Substitutions in a minibinder directed at a Vibrio outer membrane protein

The target, an outer membrane protein from Vibrio, had the sequence MKKLLITIALLLPSTVWAEGTGISVGIDYAISHNTFKLEGDNINTETDDNSSSVGLNLGILQGQEGKWFFSYQHESFDEPTYDATSDTLNYFSLGYQRNFMMSNRLSPYIKGSLGYGKIDVSGYDQSSATITGFRIGGGISYSMQPNLFLLAGIDYQYRSWDSLYLGHGNVVEISETSFIGNIGIEYHF

The starting design, a 64-residue minibinder, had the sequence DEELFEKLLTLLLAAPERGQQMDSPADKIKLAADVTDAMLELIEAAEDGDDVDFDEAFDKAFGS

This is the structural model for those sequences.
Amino acid sequence: MKKLLITIALLLPSTVWAEGTGISVGIDYAISHNTFKLEGDNINTETDDNSSSVGLNLGILQGQEGKWFFSYQHESFDEPTYDATSDTLNYFSLGYQRNFMMSNRLSPYIKGSLGYGKIDVSGYDQSSATITGFRIGGGISYSMQPNLFLLAGIDYQYRSWDSLYLGHGNVVEISETSFIGNIGIEYHF
Amino acid sequence: DEELFEKLLTLLLAAPERGQQMDSPADKIKLAADVTDAMLELIEAAEDGDDVDFDEAFDKAFGS
């Protein structure tokens, strides 16, 4: 499923190749501090957790101005907020990055994205939970050599986790606010 | 996660040499797709705890 979705995303832009456009592939590593808010009939708590992720990023370049991107993040949590079958989350996002030219090697940027993820859970009426959210962030892109870039940045993330059903009509709502630091490398084909 | 990142990085850093040899947009897009597919195989193997031969993934991305 993940391979099919990413392959389709790459193939769709191929029909609109034009001067100044290109394809990028990149990877990143991120560390996140997450604050989870749990709300329900008998629950109103906040907990903190740290996570790390390895990301795969596909971009459609619009010259030097910016890119549309599709990202996959393999995120691992230190202390999962609820009983999940896995302590990892696969999270997909689609967004846009705007670059600014400060020099021939340095390009500050800002970006935003919308995302979707799914995680397996246990101890609830459902067997899985859907996560949706957004990210906004910025950083600096450094040209290591032609077409190869090093990126470093910080992001703010909000994610809403599907309601969890405890039985007898009891529901737990989960929301997440995250502060993320990341580094990455990207090649422009 | 660190071992996975290192493998993905090694795969990505091999792309510039092959990408510079491509003349057409279609060839470049295919190379990007092949590199992405190889990266996905490494990620899926890491998730499953399976051993995927890095050399096989590399050859799939940059071979014939």
């Amino acid at each position: 499923m993940k391979k099919l979705l990413i392959t389709i995303a790459l193939l769709l832009p191929s029909t609109v190749w034009a001067e100044g456009t290109g394809i990028s592939v990149g990877i990143d590593y991120a560390i996140s501090h997450n604050t989870f808010k749990l709300e329900g009939d008998n629950i109103n708590t906040e907990t903190d957790d740290n996570s790390s992720s390895v990301g795969l990023n596909l971009g459609i370049l619009q010259g030097q101005e910016g890119k549309w991107f599709f990202s996959y993040q393999h995120e691992s949590f230190d202390e999962p907020t609820y009983d999940a079958t896995s302590d990892t989350l696969n999270y997909f996002s689609l967004g846009y990055q705007r670059n600014f030219m400060m020099s021939n090697r340095l390009s500050p940027y800002i970006k935003g994205s919308l995302g979707y993820g799914k995680i397996d859970v246990s101890g609830y009426d459902q067997s899985s939970a859907t996560i949706t959210g957004f990210r906004i962030g910025g950083g600096i892109s450094y040209s290591m050599q032609p077409n190869l870039f090093l990126l470093a940045g910080i992001d703010y993330q909000y994610r809403s986790w599907d309601s969890l059903y405890l039985g007898h009509g009891n529901v737990v709502e989960i929301s997440e606010t995250s502060f993320i630091g990341n580094i990455g490398i990207e090649y422009h084909f | 996660d660190e071992e996975l990142f290192e493998k993905l990085l090694t795969l990505l850093l091999a792309a510039p040499e092959r990408g510079q040899q491509m003349d057409s947009p279609a060839d470049k897009i295919k190379l990007a797709a092949d590199v992405t597919d190889a990266m996905l195989e490494l990620i899926e193997a890491a998730e499953d705890g399976d051993d995927v031969d890095f050399d096989e993934a590399f050859d799939k991305a940059f071979g014939s």

The site was a largely nonpolar surface formed by target strand residues, including Val25, Ile27, Tyr29, Val54, Leu56, Ile185 and Tyr187, together with the terminal Phe189 and the N-terminal segment. Two binder helices lay against it. All structures and outcomes described here were computed, and no affinity was measured. Each candidate was made from, and compared with, the best design at that point, called the working design.

The first candidate changed threonine 36 to valine in the second helix, where the threonine touched target Leu10 and Leu58. Upon this substitution, the complex was predicted to form about as readily, and the working design was unchanged. Valine kept both contacts and added target Val25, while binder Asp1 gained a hydrogen bond to target Ser76. The similar shapes of the two side chains probably mattered more than the hydroxyl.

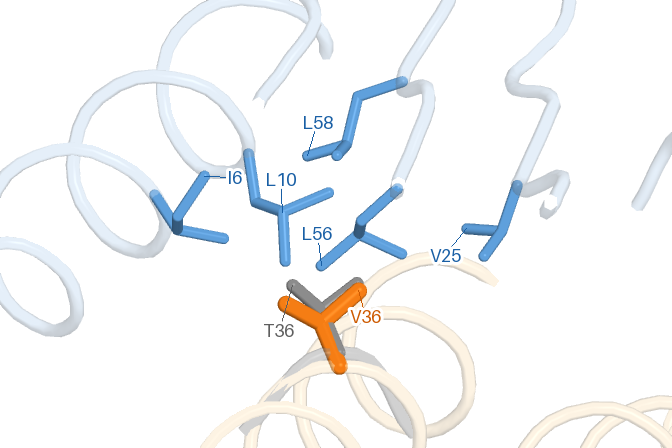
Threonine 36 to valine near target Leu10, Val25 and Leu58, with the old side chain in gray, the new one in orange and target residues in blue. Throughout, dashed lines are the polar contacts of just the one model drawn; the text counts only contacts that most of the models share.

Leucine 12 to phenylalanine altered a first-helix residue that rested on target Val25, Ile27 and Ile185. The resulting design was a looser predicted binder than the working design and was set aside. It could not be placed reliably on the target, perhaps because the rigid ring was too large for the space between these strands.

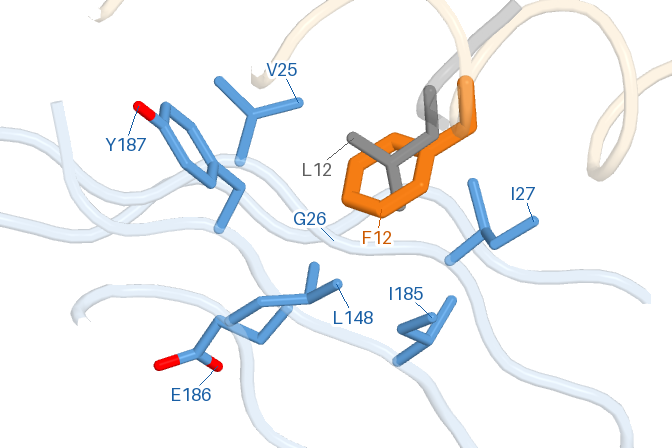
Leucine 12 to phenylalanine, shown with target residues including Val25, Ile27 and Ile185.

Phenylalanine 5 to valine replaced a first-helix ring that lay across target Ile27, Asp28, Tyr29 and Val54. With valine, predicted binding weakened sharply, and the substitution was dropped. No dependable model of the complex emerged. A short, branched side chain presumably left much of this patch uncovered.

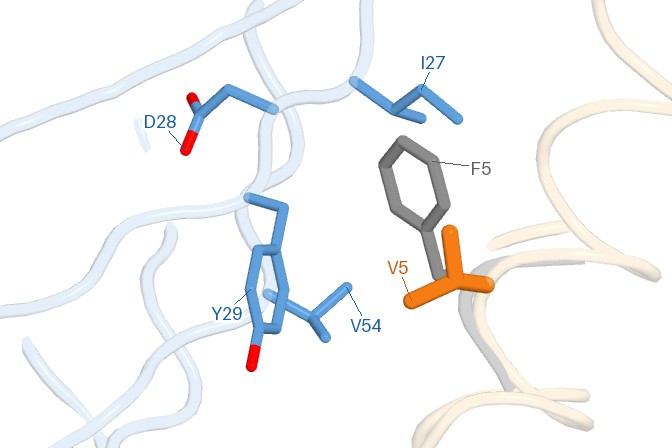
Phenylalanine 5 to valine beside target Ile27, Asp28, Tyr29 and Val54.

The next candidate took the same ring, over target Ile27 to Tyr29 and Val54, and changed phenylalanine 5 to leucine. The complex was predicted to form less readily, so phenylalanine stayed. The binding arrangement was again uncertain. Leucine is nonpolar and well suited to helices, which suggested that the position needed the breadth or flatness of a ring.

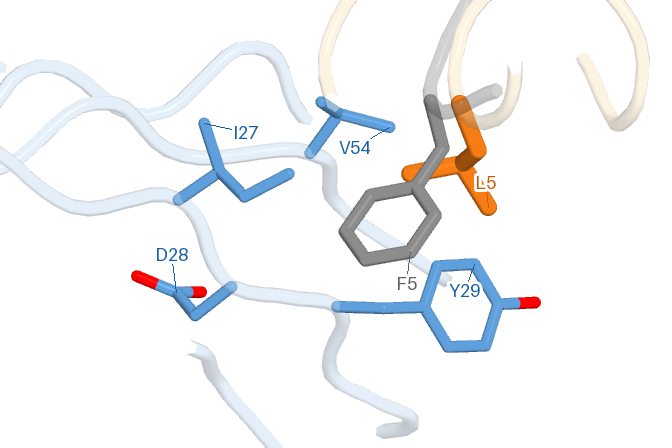
Phenylalanine 5 to leucine beside target Ile27, Asp28, Tyr29 and Val54.

Aspartate 1 to leucine changed the binder's N-terminal residue, which only grazed target Tyr29, Ser52 and Val54. This candidate was a tighter predicted binder and became the working design. Leucine settled against target Ser52, Ser53 and Val54. Binder Glu2 also gained contact with target Tyr29, and binder Glu47 a hydrogen bond to target Tyr72. An uncharged side chain probably extended the buried surface where a carboxylate had preferred water.

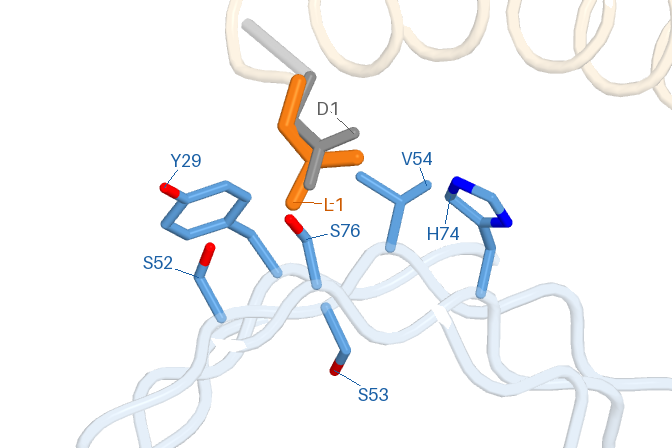
Aspartate 1 to leucine, shown with target residues including Tyr29, Ser52, Ser53 and Val54.

Alanine 32 to arginine was made in the second helix, where the alanine methyl met target Phe189. Predicted binding weakened greatly, and alanine was retained. The binder had no well-defined position on the target. A long, charged side chain was likely hard to accommodate where the helix approached the aromatic ring so closely.

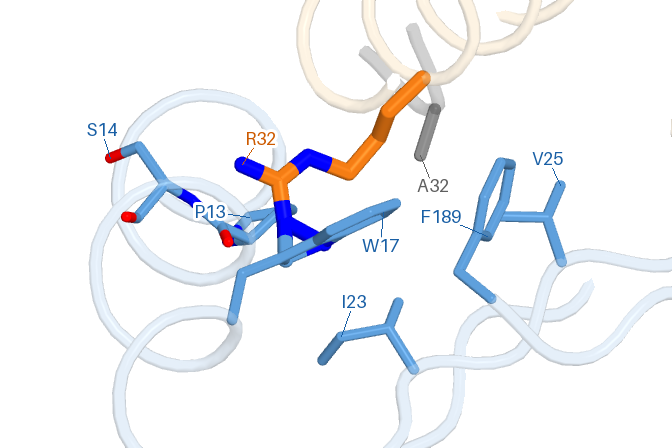
Alanine 32 to arginine, shown with target residues including Trp17, Ile23, Val25 and Phe189.

Alanine 38 to glycine affected a second-helix residue with no consistent target contact. The complex was predicted to form about as readily as before, and the substitution was not adopted. Glycine likewise stayed clear of the target, although binder Lys60 came near the similarly charged target Lys3. The methyl apparently contributed little to the interface.

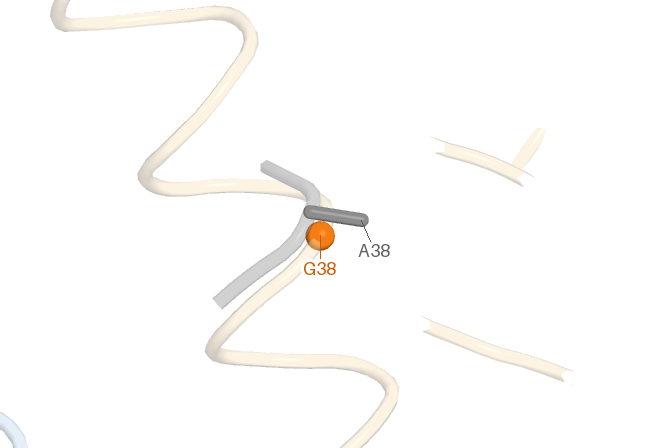
Alanine 38 to glycine, with no target residue near enough to be drawn.

Alanine 32 to isoleucine returned to the methyl that faced target Phe189. The product was a much looser predicted binder and was discarded. Its complex could not be modelled with confidence. Because a nonpolar replacement had now fared as poorly as a charged one, lack of room was the simplest explanation for both.

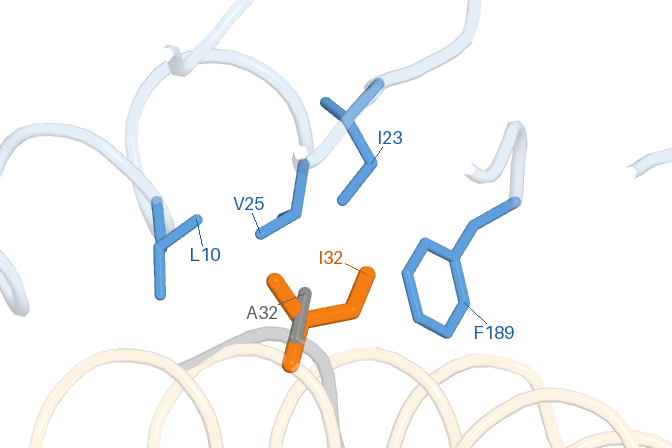
Alanine 32 to isoleucine near target Leu10, Ile23, Val25 and Phe189.

Lysine 28 to glutamate reversed the charge of a second-helix residue that leaned on target Phe189. With glutamate, predicted binding fell steeply, and lysine was kept. No reliable bound structure was obtained. Lysine can lay its hydrocarbon stem along a ring, and a negative charge may have been unwelcome near the target's C-terminus, but the contacts did not establish the cause.

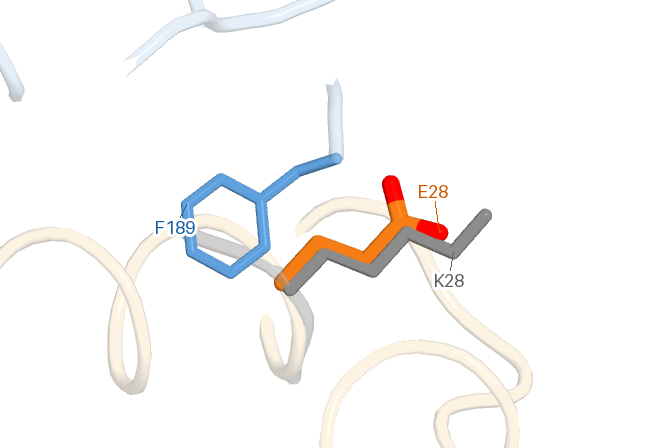
Lysine 28 to glutamate beside target Phe189.

Leucine 1 to valine shortened the residue that covered target Ser52, Ser53 and Val54. The complex was predicted to form less readily, and leucine remained. Valine left all three residues and touched target Tyr29 instead. Reaching that strand therefore seemed to require length as well as nonpolar character.

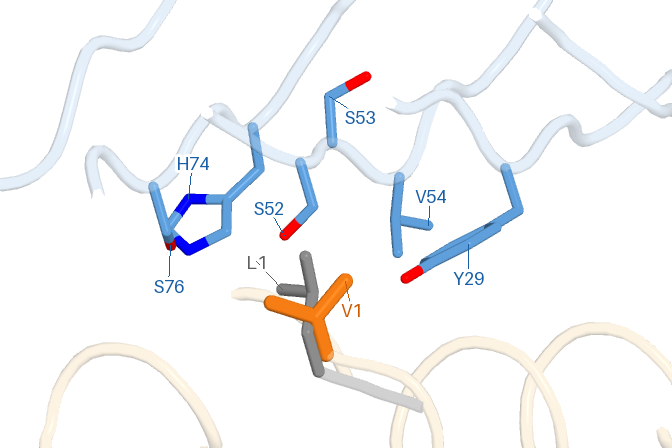
Leucine 1 to valine, shown with target residues including Tyr29, Ser52, Ser53 and Val54.

Alanine 15 to asparagine concerned a first-helix residue then in only light contact with target Tyr187 and Phe189. This candidate was a far looser predicted binder and was not carried forward. Its placement on the target was unresolved. The larger, polar amide may have crowded the two rings, and asparagine also tends to favor a helix less than alanine does.

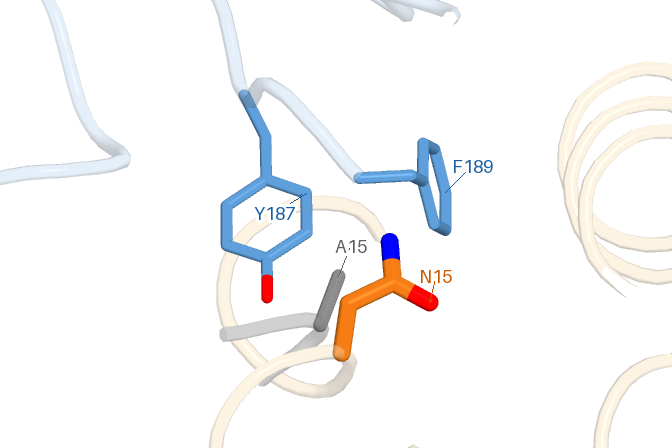
Alanine 15 to asparagine beside target Tyr187 and Phe189.

Phenylalanine 5 to leucine was then examined in the design carrying Leu1, where the ring still spanned target Ile27, Asp28, Tyr29 and Val54. Predicted binding weakened markedly, and the ring was again retained. No trustworthy complex was found. The added contacts at the neighboring N-terminus evidently could not stand in for the aromatic side chain.

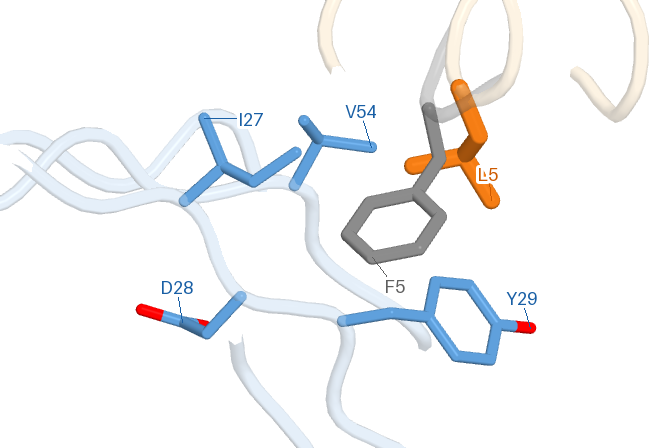
Phenylalanine 5 to leucine in the Leu1 design, beside target Ile27, Asp28, Tyr29 and Val54.

Methionine 39 to leucine changed a second-helix residue lying against target Val25, Ile27 and Leu56. Upon this substitution, the complex was predicted to form more readily, and the candidate became the working design. Leucine kept Ile27 and Leu56 but gave up Val25, as did binder Leu12. Meanwhile, binder Leu13 reached target Ile185 and binder Val35 reached target Phe189. The more compact, less flexible side chain may have let both helices seat better.

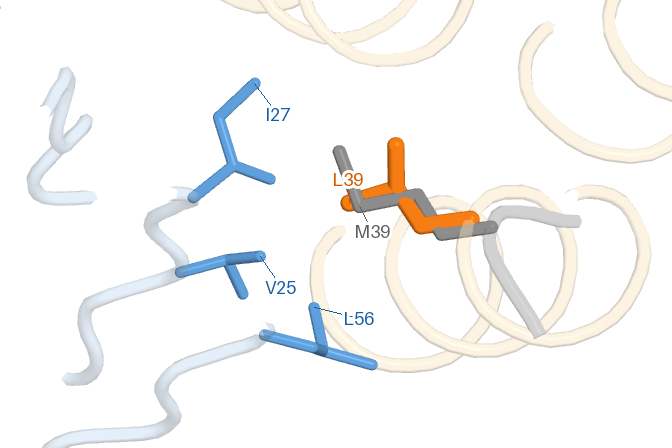
Methionine 39 to leucine beside target Val25, Ile27 and Leu56.

Proline 16 to alanine removed a first-helix ring that touched target Leu148 and Tyr187. The result was a looser predicted binder, and proline stayed. Alanine held only Tyr187. Binder Gln20 gained hydrogen bonds to target Gln145 and Tyr187, the latter involving backbone, and binder Leu12 regained target Val25. However, binder Leu9, Leu13 and Val35 lost target Ile27, Ile185 and Phe189, respectively. The helices appeared to have shifted at the expense of nonpolar packing.

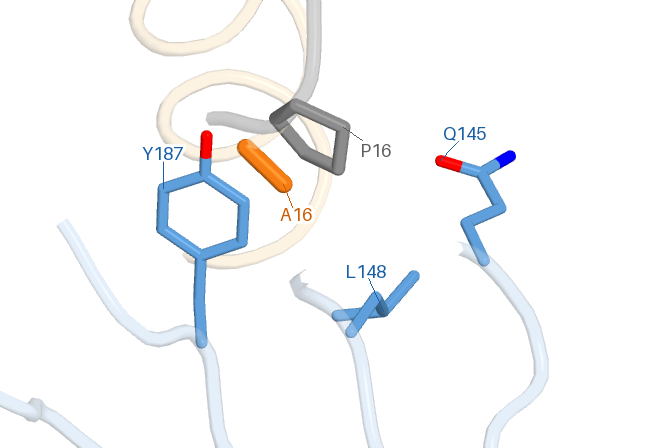
Proline 16 to alanine near target Gln145, Leu148 and Tyr187.

Proline 16 to leucine put a larger side chain at the same position against target Leu148 and Tyr187. With leucine, predicted binding weakened severely, and the candidate was rejected. Its mode of binding was left in doubt. As both a smaller and a larger residue had lost ground, proline's compact ring or its constraint on the backbone probably suited this spot.

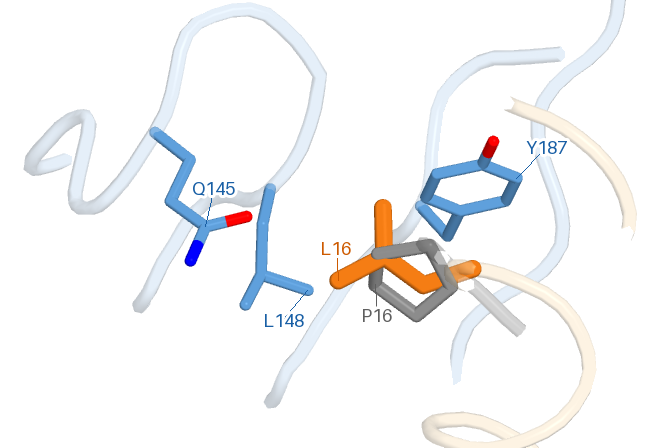
Proline 16 to leucine near target Gln145, Leu148 and Tyr187.

Glycine 19 to asparagine added a side chain where the first helix merely brushed target Tyr187. The complex was predicted to form more readily, and this became the working design. Asparagine formed a hydrogen bond to Tyr187 and lay against both Tyr187 and Phe189. Binder Ala15 made firmer contact with target Phe189, while binder Lys28 lost that ring and binder Leu13 lost target Ile185. The amide probably helped by filling empty space where it also had a polar partner.

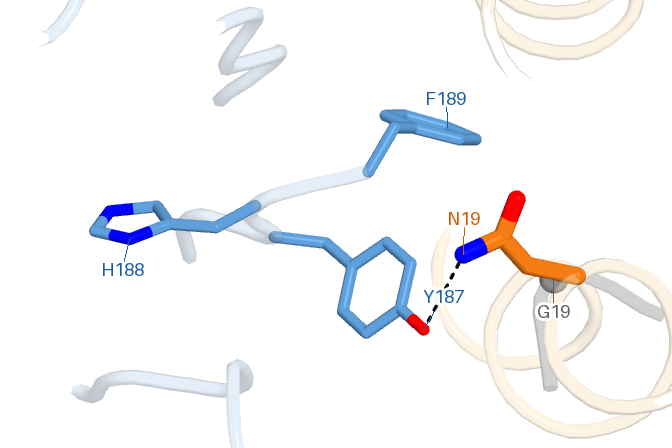
Glycine 19 to asparagine beside target Tyr187, His188 and Phe189.

Valine 35 to threonine introduced a hydroxyl at a second-helix position touching target Phe189. This design was a looser predicted binder, so valine was kept. Threonine still met the ring, but binder Glu44 lost its contact with target Lys2. Since the shape was nearly unchanged, the likely cost was that of placing a polar group against an aromatic surface.

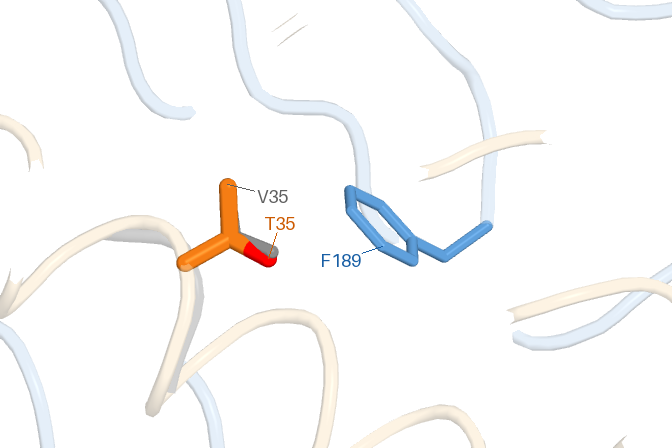
Valine 35 to threonine beside target Phe189.

Leucine 12 to isoleucine rearranged the branching of a side chain that now rested on target Gly26, Ile27 and Ile185. With isoleucine, predicted binding held roughly steady, and the working design was left as it was. Isoleucine kept Gly26 and Ile27 and exchanged Ile185 for Val25. The position seemed to accept either aliphatic isomer, in contrast to the bulkier phenylalanine.

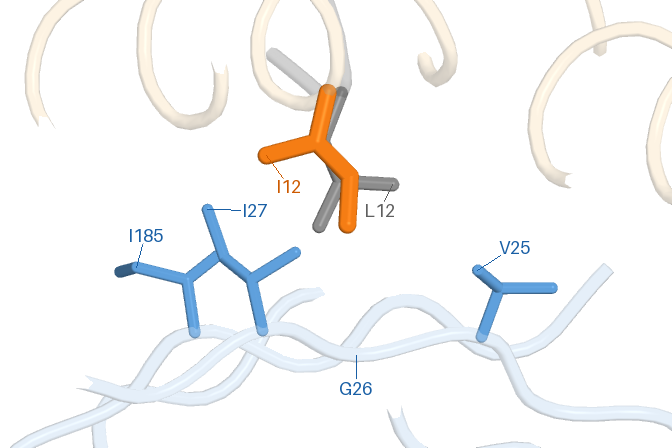
Leucine 12 to isoleucine beside target Val25, Gly26, Ile27 and Ile185.

The best design overall combined aspartate 1 to leucine, methionine 39 to leucine and glycine 19 to asparagine. It was predicted to bind far better than the starting design, and its interface was modelled with confidence. Its sequence was LEELFEKLLTLLLAAPERNQQMDSPADKIKLAADVTDALLELIEAAEDGDDVDFDEAFDKAFGS

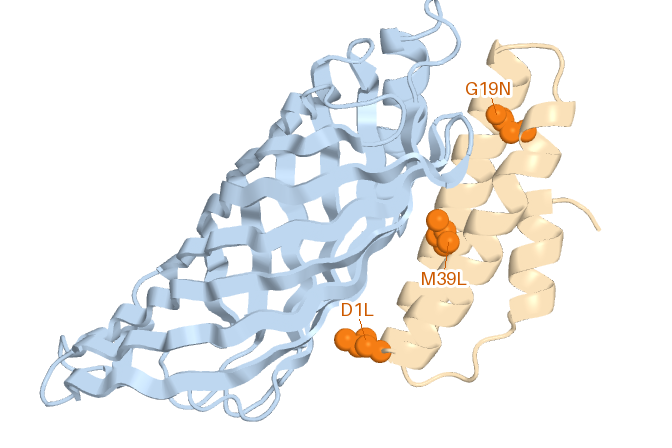
The whole final complex, with the target in pale blue, the binder in pale orange and the side chains that differ from the start as orange spheres.

Taken together, the predictions favored closely fitted nonpolar side chains along the target's strands. These were leucine at binder position 1 to reach target Ser52 to Val54, phenylalanine at 5 over target Ile27 to Tyr29, leucine or isoleucine at 12 against target Gly26 and Ile27, and leucine at 39 against target Ile27 and Leu56. Around target Tyr187 and Phe189, they favored alanine at binder positions 15 and 32, proline at 16, a hydrogen-bonding asparagine at 19 and valine at 35. Lysine was preferred to glutamate at 28, while positions 36 and 38 tolerated the conservative changes tried. The changes to avoid, according to the predictions, were shortening Leu1, removing the ring of Phe5, enlarging Leu12, Ala15 or Ala32, replacing Pro16, reversing the charge of Lys28 and placing a hydroxyl at position 35 against the target's terminal ring.